Biochemist: The target is an EthD domain-containing protein from Xylariales, possibly just one domain of it: MASAVVPSNVKQPVRITFFMKKKNNLSHEEFHKYWSEEHSKIFLSVPIVRRNIIRYSQFHSDNSIDLTKFGVGMVGYDGGATMWANNMDELLAVFIDQDYLRTVVLDEEKFFNRTEVVAMFGWDEDKWENVNAS

The starting design is a 79-residue minibinder: MDLKELVEEAAELYLSMKFGVGYPYSPTIEELEELAKLLQKIMKKARKGKLDKEEIEKFFEKLAEVAKNVEERERKAEQ

Co-folded model of the target and the binder:
Amino acid sequence: MASAVVPSNVKQPVRITFFMKKKNNLSHEEFHKYWSEEHSKIFLSVPIVRRNIIRYSQFHSDNSIDLTKFGVGMVGYDGGATMWANNMDELLAVFIDQDYLRTVVLDEEKFFNRTEVVAMFGWDEDKWENVNAS
Amino acid sequence: MDLKELVEEAAELYLSMKFGVGYPYSPTIEELEELAKLLQKIMKKARKGKLDKEEIEKFFEKLAEVAKNVEERERKAEQ
Repeated sequence: MASAVVPSNVKQPVRITFFMKKKNNLSHEEFHKYWSEEHSKIFLSVPIVRRNIIRYSQFHSDNSIDLTKFGVGMVGYDGGATMWANNMDELLAVFIDQDYLRTVVLDEEKFFNRTEVVAMFGWDEDKWENVNAS
Repeated sequence: MDLKELVEEAAELYLSMKFGVGYPYSPTIEELEELAKLLQKIMKKARKGKLDKEEIEKFFEKLAEVAKNVEERERKAEQ
């Protein structure tokens, strides 16, 4: 069986994570529940999202965990929304899509503060996975 | 700056306005829709190798207009 050589920059999906802070009028519990149960359905209902996003995940911050006493800085965000696409053009097409703006972005105004969003853009390199872990 | 670089800058500035990263403004959905329509036209032609200077200039004129309106709304809200 021929093993594939993994080229450094060829055929790698691109990834973006948006880190968000909840709106002040929501509790942490309200933010995480709405984002997980309602917003995710709205996001995945948009046709261009289904065509262009190859993976979507939500990183929910556990604000009870504080590592600063061990010298580790905490980023101070309530969640990270991660999207993967095959290339930047297909990702950009989502963010300029009219249906996306009218459904997803309109819904975002209900639970997080858009002006405090920061992003990390790049690609993944998978180095190992324990397929036997349970 | 050549037209191709301006298209890339247009996309970056749109994303900065939409997500607010490094930009203290929060455009309305309507303002974002207007910018997105202009950018979509530019990007569709760019994928076919067609760069239209007038469309690119129109986008940047609209971007400046939206940025001015957002800044004014934020200034009033902070008073």

Where do they meet?

Structural biologist: Along a mostly helical surface. Binder helix 1 lies against the target's Leu92, Phe95 and Ile96, the following loop reaches target Phe18 and Arg114, and helix 2 covers residues from Leu92 to Glu109. Numbers above 79 always belong to the target, and lower ones to the binder unless we say otherwise. All the structures and binding effects here are computed, not measured.

Biochemist: Binder Leu15, in helix 1, rests against target Leu92 and Phe95. What's the verdict on Leu15Met?

Structural biologist: Favourable: predicted binding improves, and this becomes the current lead. Met15 keeps both partners, while binder Phe19 trades Phe95 for Val117. Flexible, unbranched methionine may settle more easily into this hydrophobic patch.

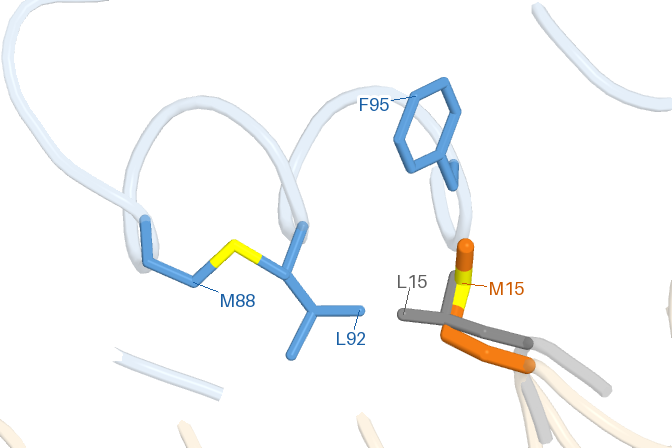
Leu15Met beside target Leu92 and Phe95, with the old side chain gray, the new one orange and target residues blue. Throughout, dashed lines are the polar contacts of just the one model drawn; only those that persist from model to model count as bonds in the text.

Biochemist: Glu12 in helix 1 and Gly22 in the loop have no steady partners. The loop's Ser26 hydrogen-bonds to Arg114, and Glu33 in helix 2 contacts Gln98 and Leu101 and forms a salt bridge with Arg102. Is Glu12Asn + Gly22Tyr + Ser26Pro + Glu33Arg the better binder?

Structural biologist: No, it's predicted worse, with no reliable placement on the target. Proline removes a hydroxyl and arginine could repel Arg102, but no single swap can be blamed.

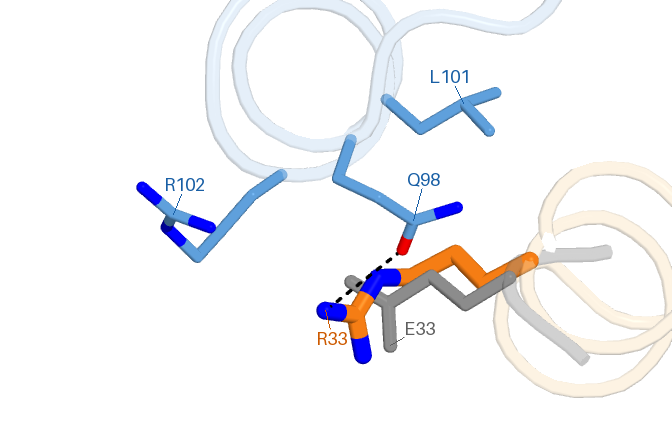
Glu33Arg near target Gln98, Leu101 and Arg102.

Biochemist: Gly20Gln + Glu33Tyr replaces that same glutamate and a loop glycine that grazes Thr115. Should it be avoided?

Structural biologist: Yes, predicted binding drops sharply. No dependable bound arrangement emerges, so contacts can't tell us why.

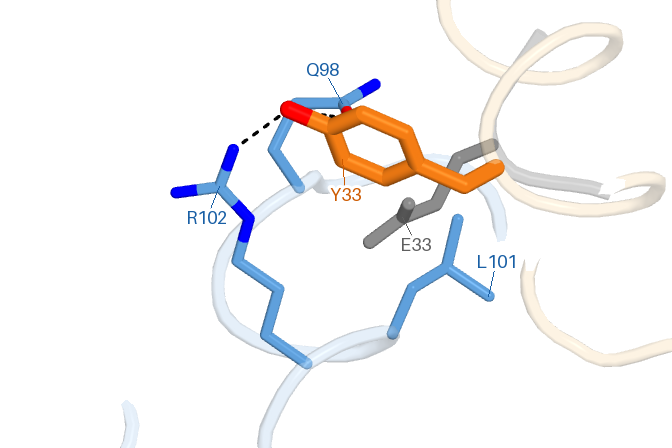
Glu33Tyr alongside target Gln98, Leu101 and Arg102.

Biochemist: Ile29, in helix 2, sits against Val105 and Leu106. Is Ile29Lys an improvement or a regression?

Structural biologist: A large predicted regression, and the binder's position becomes uncertain. Pressing a charge against those two hydrophobic side chains is probably costly.

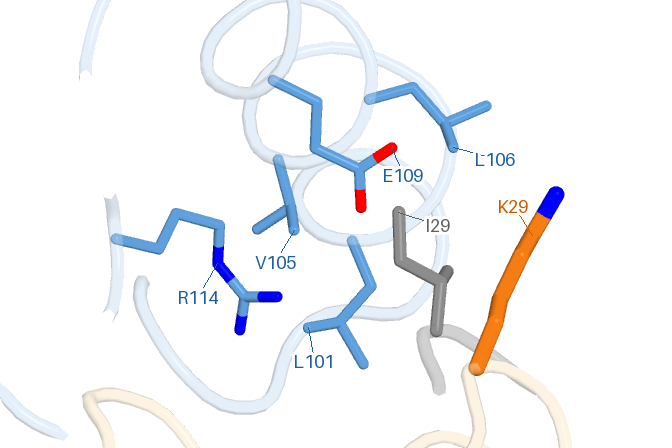
Ile29Lys near target Val105, Leu106 and Glu109.

Biochemist: Back to the partnerless Glu12 and the salt-bridging Glu33. What's the verdict on Glu12Leu + Glu33Tyr?

Structural biologist: Unfavourable, with weaker binding expected. Leu12 only brushes target Val5. Tyr33 lies against Leu101 and Arg102 but loses the salt bridge and the Gln98 contacts. Those losses may contribute, though neither swap is isolated.

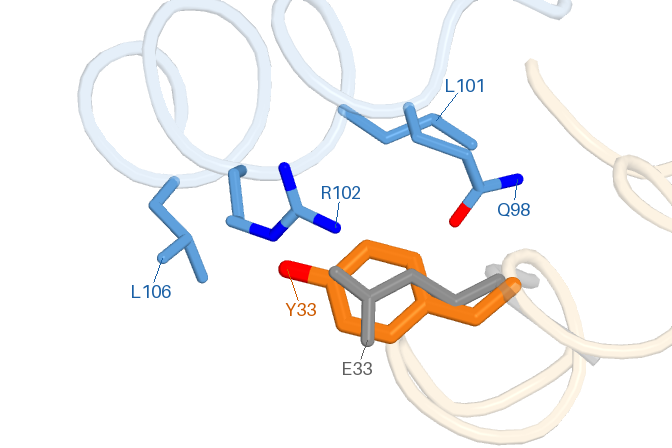
Glu33Tyr with target Gln98, Leu101, Arg102 and Leu106.

Biochemist: Glu33Gln keeps the shape but removes the charge that pairs with Arg102. Is this variant the better binder?

Structural biologist: No, it's predicted comparable, so the current lead stays. Gln33 retains the packing with Gln98 and Leu101 and a backbone hydrogen bond to Gln98. The salt bridge goes, as does Phe19's contact with Val117, which suggests the charge pair is dispensable.

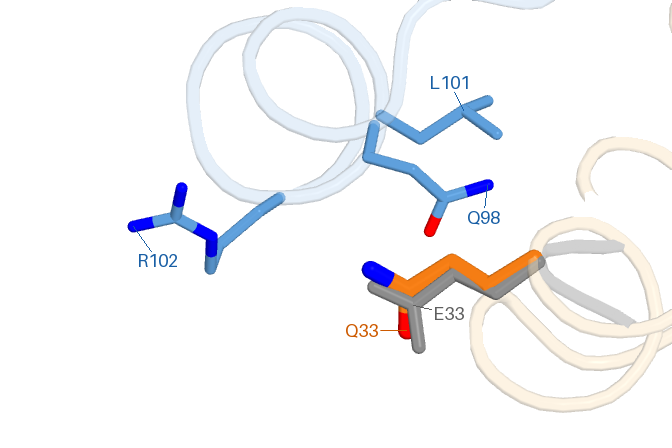
Glu33Gln beside target Gln98, Leu101 and Arg102.

Biochemist: Glu33Asp + Ala36Ile shortens Arg102's partner and enlarges a helix 2 alanine that touches Ile96. Should it be avoided?

Structural biologist: Yes, computed binding falls steeply, with no trustworthy pose. Isoleucine might crowd Ile96, or aspartate might lack the necessary reach.

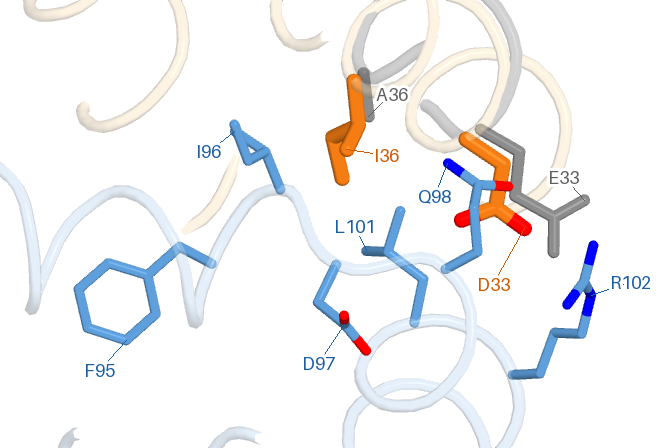
Glu33Asp + Ala36Ile laid onto the earlier design's pose, near target Ile96, Gln98, Leu101 and Arg102.

Biochemist: Binder Lys18, in helix 1, only skims Phe95, Tyr100, Leu101, Val105 and Arg114 in the current lead. Is Lys18Leu an improvement or a regression?

Structural biologist: A large predicted improvement, and it joins Met15 in the current lead. Leu18 packs against Phe95 and makes a backbone hydrogen bond to Arg114. Binder Tyr14 also gains Phe95, and Ile29 gains Leu101 and Arg102. A largely hydrophobic site bordered by arginine probably suits leucine better than a positive charge.

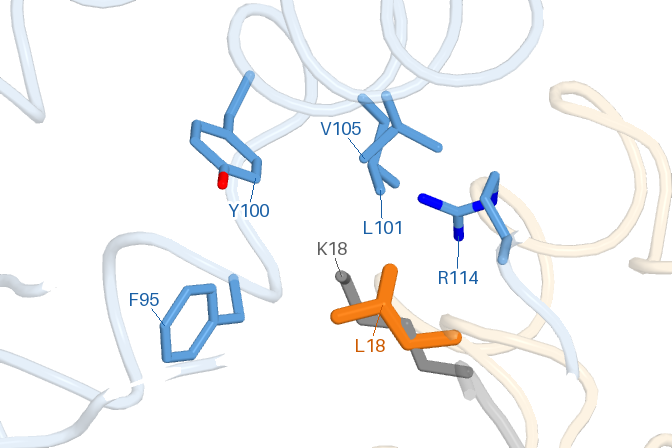
Lys18Leu among target Phe95, Tyr100, Leu101, Val105 and Arg114.

Biochemist: Ala11 in helix 1 grazes Leu92, and Tyr23 in the loop grazes Thr115. Binder Phe19 nestles against target Phe18, Arg114 and Val117, its backbone hydrogen-bonded to Thr115. Glu33 still pairs with Arg102. What's the verdict on Ala11Gly + Phe19His + Tyr23Phe + Glu33Gly?

Structural biologist: Unfavourable: modelled binding weakens. His19 preserves the old contacts, Phe23 makes a backbone hydrogen bond to Thr115, and Gly11 hardly reaches target Val5. Gly33 offers only a backbone bond to Gln98. Lost packing there, or two glycines loosening the helices, could be responsible.

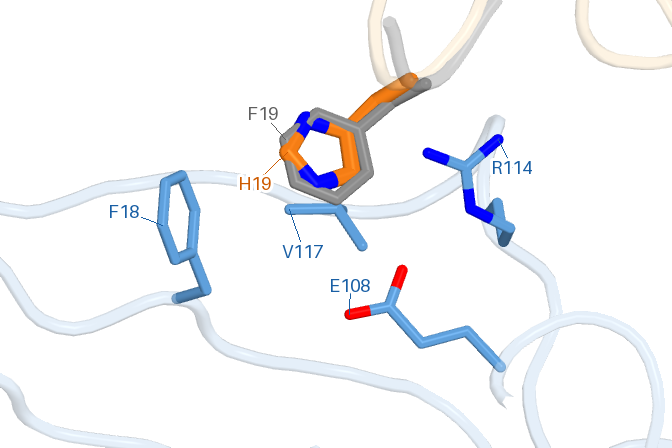
Phe19His near target Phe18, Glu108, Arg114 and Val117.

Biochemist: Phe19Tyr adds a hydroxyl to that loop ring beside target Phe18. Is it the better binder?

Structural biologist: No, it's predicted comparable, so the current lead holds. Tyr19 hydrogen-bonds to Glu108 and adds packing with Phe95 and Phe112, but loses the backbone bond to Thr115. Leu18 gains Val105 while Ile29 loses Arg102. The gains and losses may cancel.

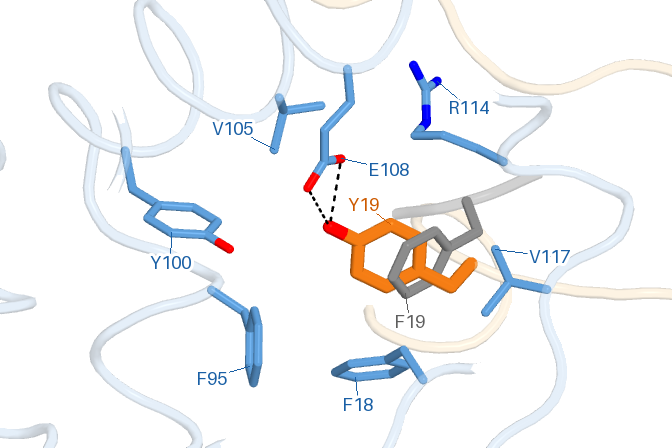
Phe19Tyr among target Phe18, Phe95, Glu108, Arg114 and Val117.

Biochemist: Gln40, in helix 2, leans on Ile96 and hydrogen-bonds to its backbone. Should Gln40Tyr be avoided?

Structural biologist: Yes, expected binding is far weaker. Tyr40 still touches Ile96, but the hydrogen bond disappears, and Phe19 loses Arg114 while Ile29 loses Leu101. The bulky ring apparently can't replace a well-placed amide.

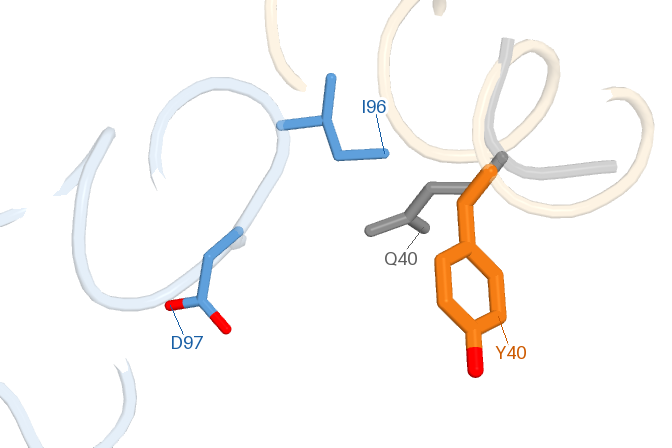
Gln40Tyr beside target Ile96 and Asp97.

Biochemist: Met15 covers Leu92 and Phe95. Is Met15Thr an improvement or a regression?

Structural biologist: A large predicted regression. Thr15 scarcely meets Leu92 and loses Phe95, so it is probably too short and polar for this patch.

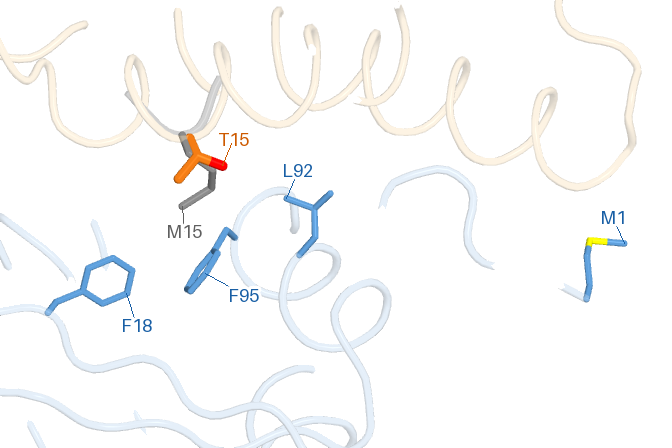
Met15Thr near target Phe18, Leu92 and Phe95.

Biochemist: Phe19Tyr + Glu30Asp changes the ring beside target Phe18 and shortens another helix 2 glutamate paired with Arg102. What's the verdict?

Structural biologist: Neutral. Predicted binding is about unchanged, and the current lead stays. Asp30 keeps the salt bridge and Tyr19 again bonds to Glu108. Since tyrosine alone is also neutral, position 30 seems to accept either acid.

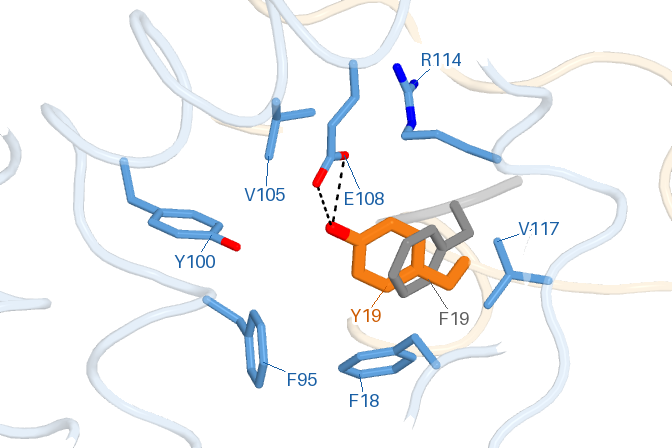
Phe19Tyr with target Phe18, Phe95, Glu108 and Arg114.

Biochemist: Met15 and Leu18 both contact Phe95, Ala36 meets Ile96, and Glu12 has no steady partner. Is Glu12Phe + Met15Trp + Leu18Trp + Ala36Gln the better binder?

Structural biologist: No, it's predicted far worse, and can't be placed with confidence. So much added bulk may overfill the interface, though the individual effects can't be separated.

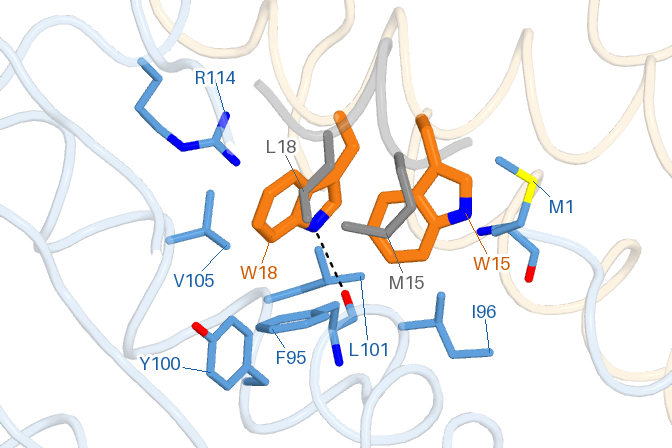
Met15Trp + Leu18Trp near target Phe95, Ile96, Tyr100 and Val105.

Biochemist: Ser26 now only brushes Glu109, Arg114 and Thr115, while Met43 in helix 2 rests on Leu92. Should Ser26Gln + Met43Trp be avoided?

Structural biologist: Yes, modelled binding drops heavily. Gln26 reaches Thr115, and Trp43 sits on Ile96 instead of Leu92. Tyr14 loses Phe95, and Phe19 loses Arg114 and Val117, so the larger side chains may disturb how the binder sits.

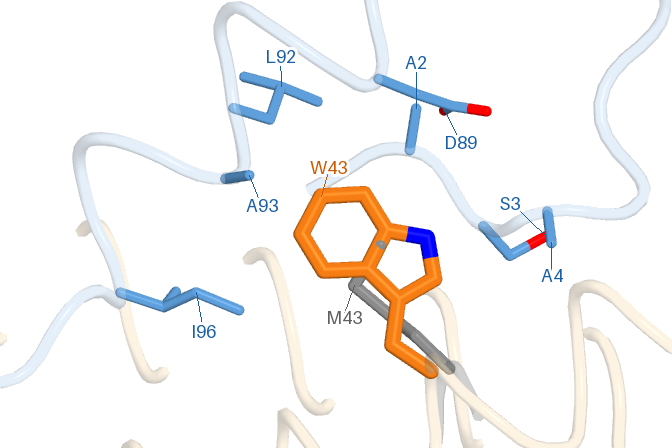
Met43Trp near target Leu92, Ala93 and Ile96.

Biochemist: Pro24 in the loop has no lasting contact, and Lys37 in helix 2 lies against Gln98. Is Pro24Thr + Lys37Arg an improvement or a regression?

Structural biologist: A predicted improvement, and both swaps enter the current lead. Arg37 hydrogen-bonds to Gln98, Thr24 grazes Thr115, and Tyr23 gains a backbone hydrogen bond to Thr115. Arginine's hydrogen-bond donors, a loop freed from proline, or both could help.

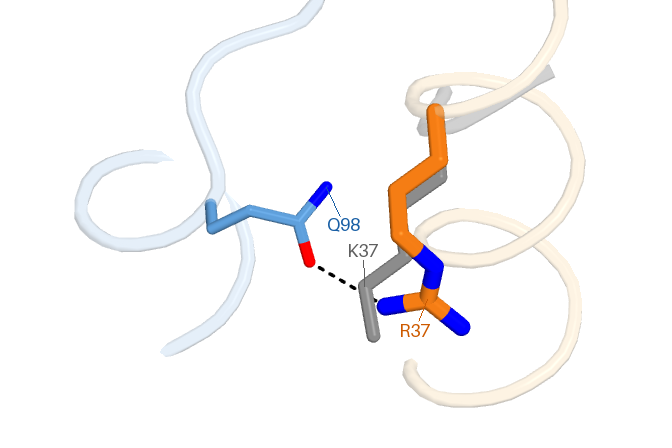
Lys37Arg beside target Gln98.

Biochemist: Ala11 lightly touches target Val5 and Leu92. In the loop, Phe19 still meets target Phe18, Val21 skims Thr115 and Val117, and Tyr23 has that backbone bond. What's the verdict on Ala11Ile + Phe19Tyr + Val21Thr + Tyr23Gly?

Structural biologist: Favourable: predicted binding improves, and all four are kept. Ile11 packs against target Val5 and Leu92, and Tyr19 bonds to Glu108. Backbone hydrogen bonds link Gly20 to Arg114, and Thr21, Gly22 and Gly23 to Thr115. Fuller packing and a closer-fitting loop plausibly outweigh Glu8 losing target Val5 and Ile29 losing Leu101 and Arg102. No single swap can take the credit.

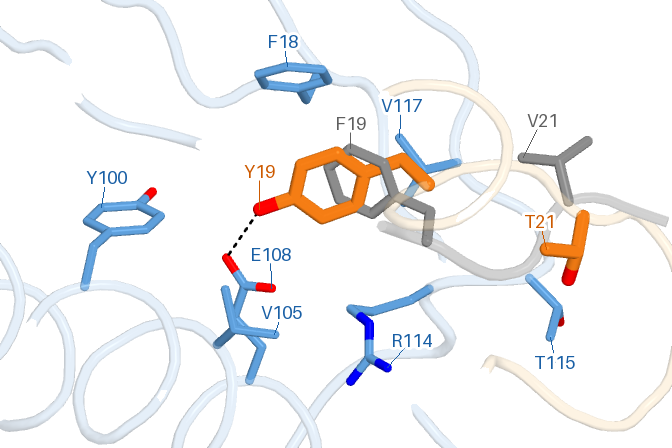
Phe19Tyr + Val21Thr among target Phe18, Glu108, Arg114, Thr115 and Val117.

Biochemist: Which design comes out best overall?

Structural biologist: That one, with a confidently modelled interface and far better predicted binding than the start. It carries Ala11Ile + Leu15Met + Lys18Leu + Phe19Tyr + Val21Thr + Tyr23Gly + Pro24Thr + Lys37Arg.

Its sequence is: MDLKELVEEAIELYMSMLYGTGGTYSPTIEELEELARLLQKIMKKARKGKLDKEEIEKFFEKLAEVAKNVEERERKAEQ

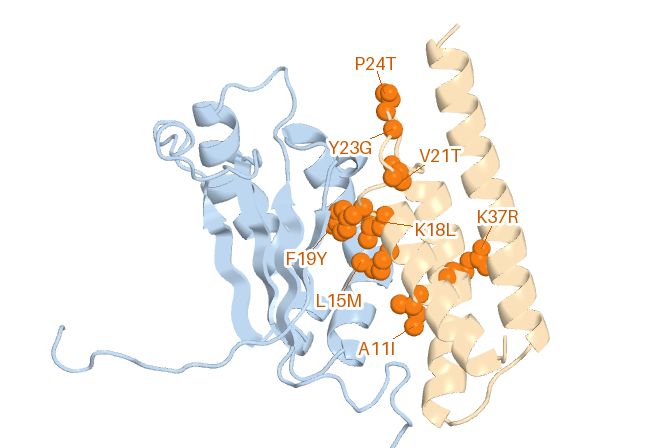
The whole final complex, with the target pale blue, the binder pale orange and side chains that differ from the start as orange spheres.

Biochemist: So what does this target want from a binder?

Structural biologist: The predictions favour well-fitted hydrophobic side chains over target Leu92, Phe95, Val105 and Leu106: methionine at binder position 15, leucine at 18 and isoleucine at 29. They also favour Gln40, with its hydrogen bond to the Ile96 backbone. Single swaps support each of those choices. Ile11, Arg37 and a loop whose backbone bonds to Arg114 and Thr115 are favoured too, though that evidence comes from combinations. Position 19 accepts phenylalanine or tyrosine, 33 glutamate or glutamine, and 30 apparently either acid.

The predictions argue against lysine at 18 or 29, threonine at 15 and tyrosine at 40. Less certainly, because these come bundled with other swaps, they discourage tryptophan at 15, 18 or 43, enlarging Ala36, and departing from glutamate's shape at 33.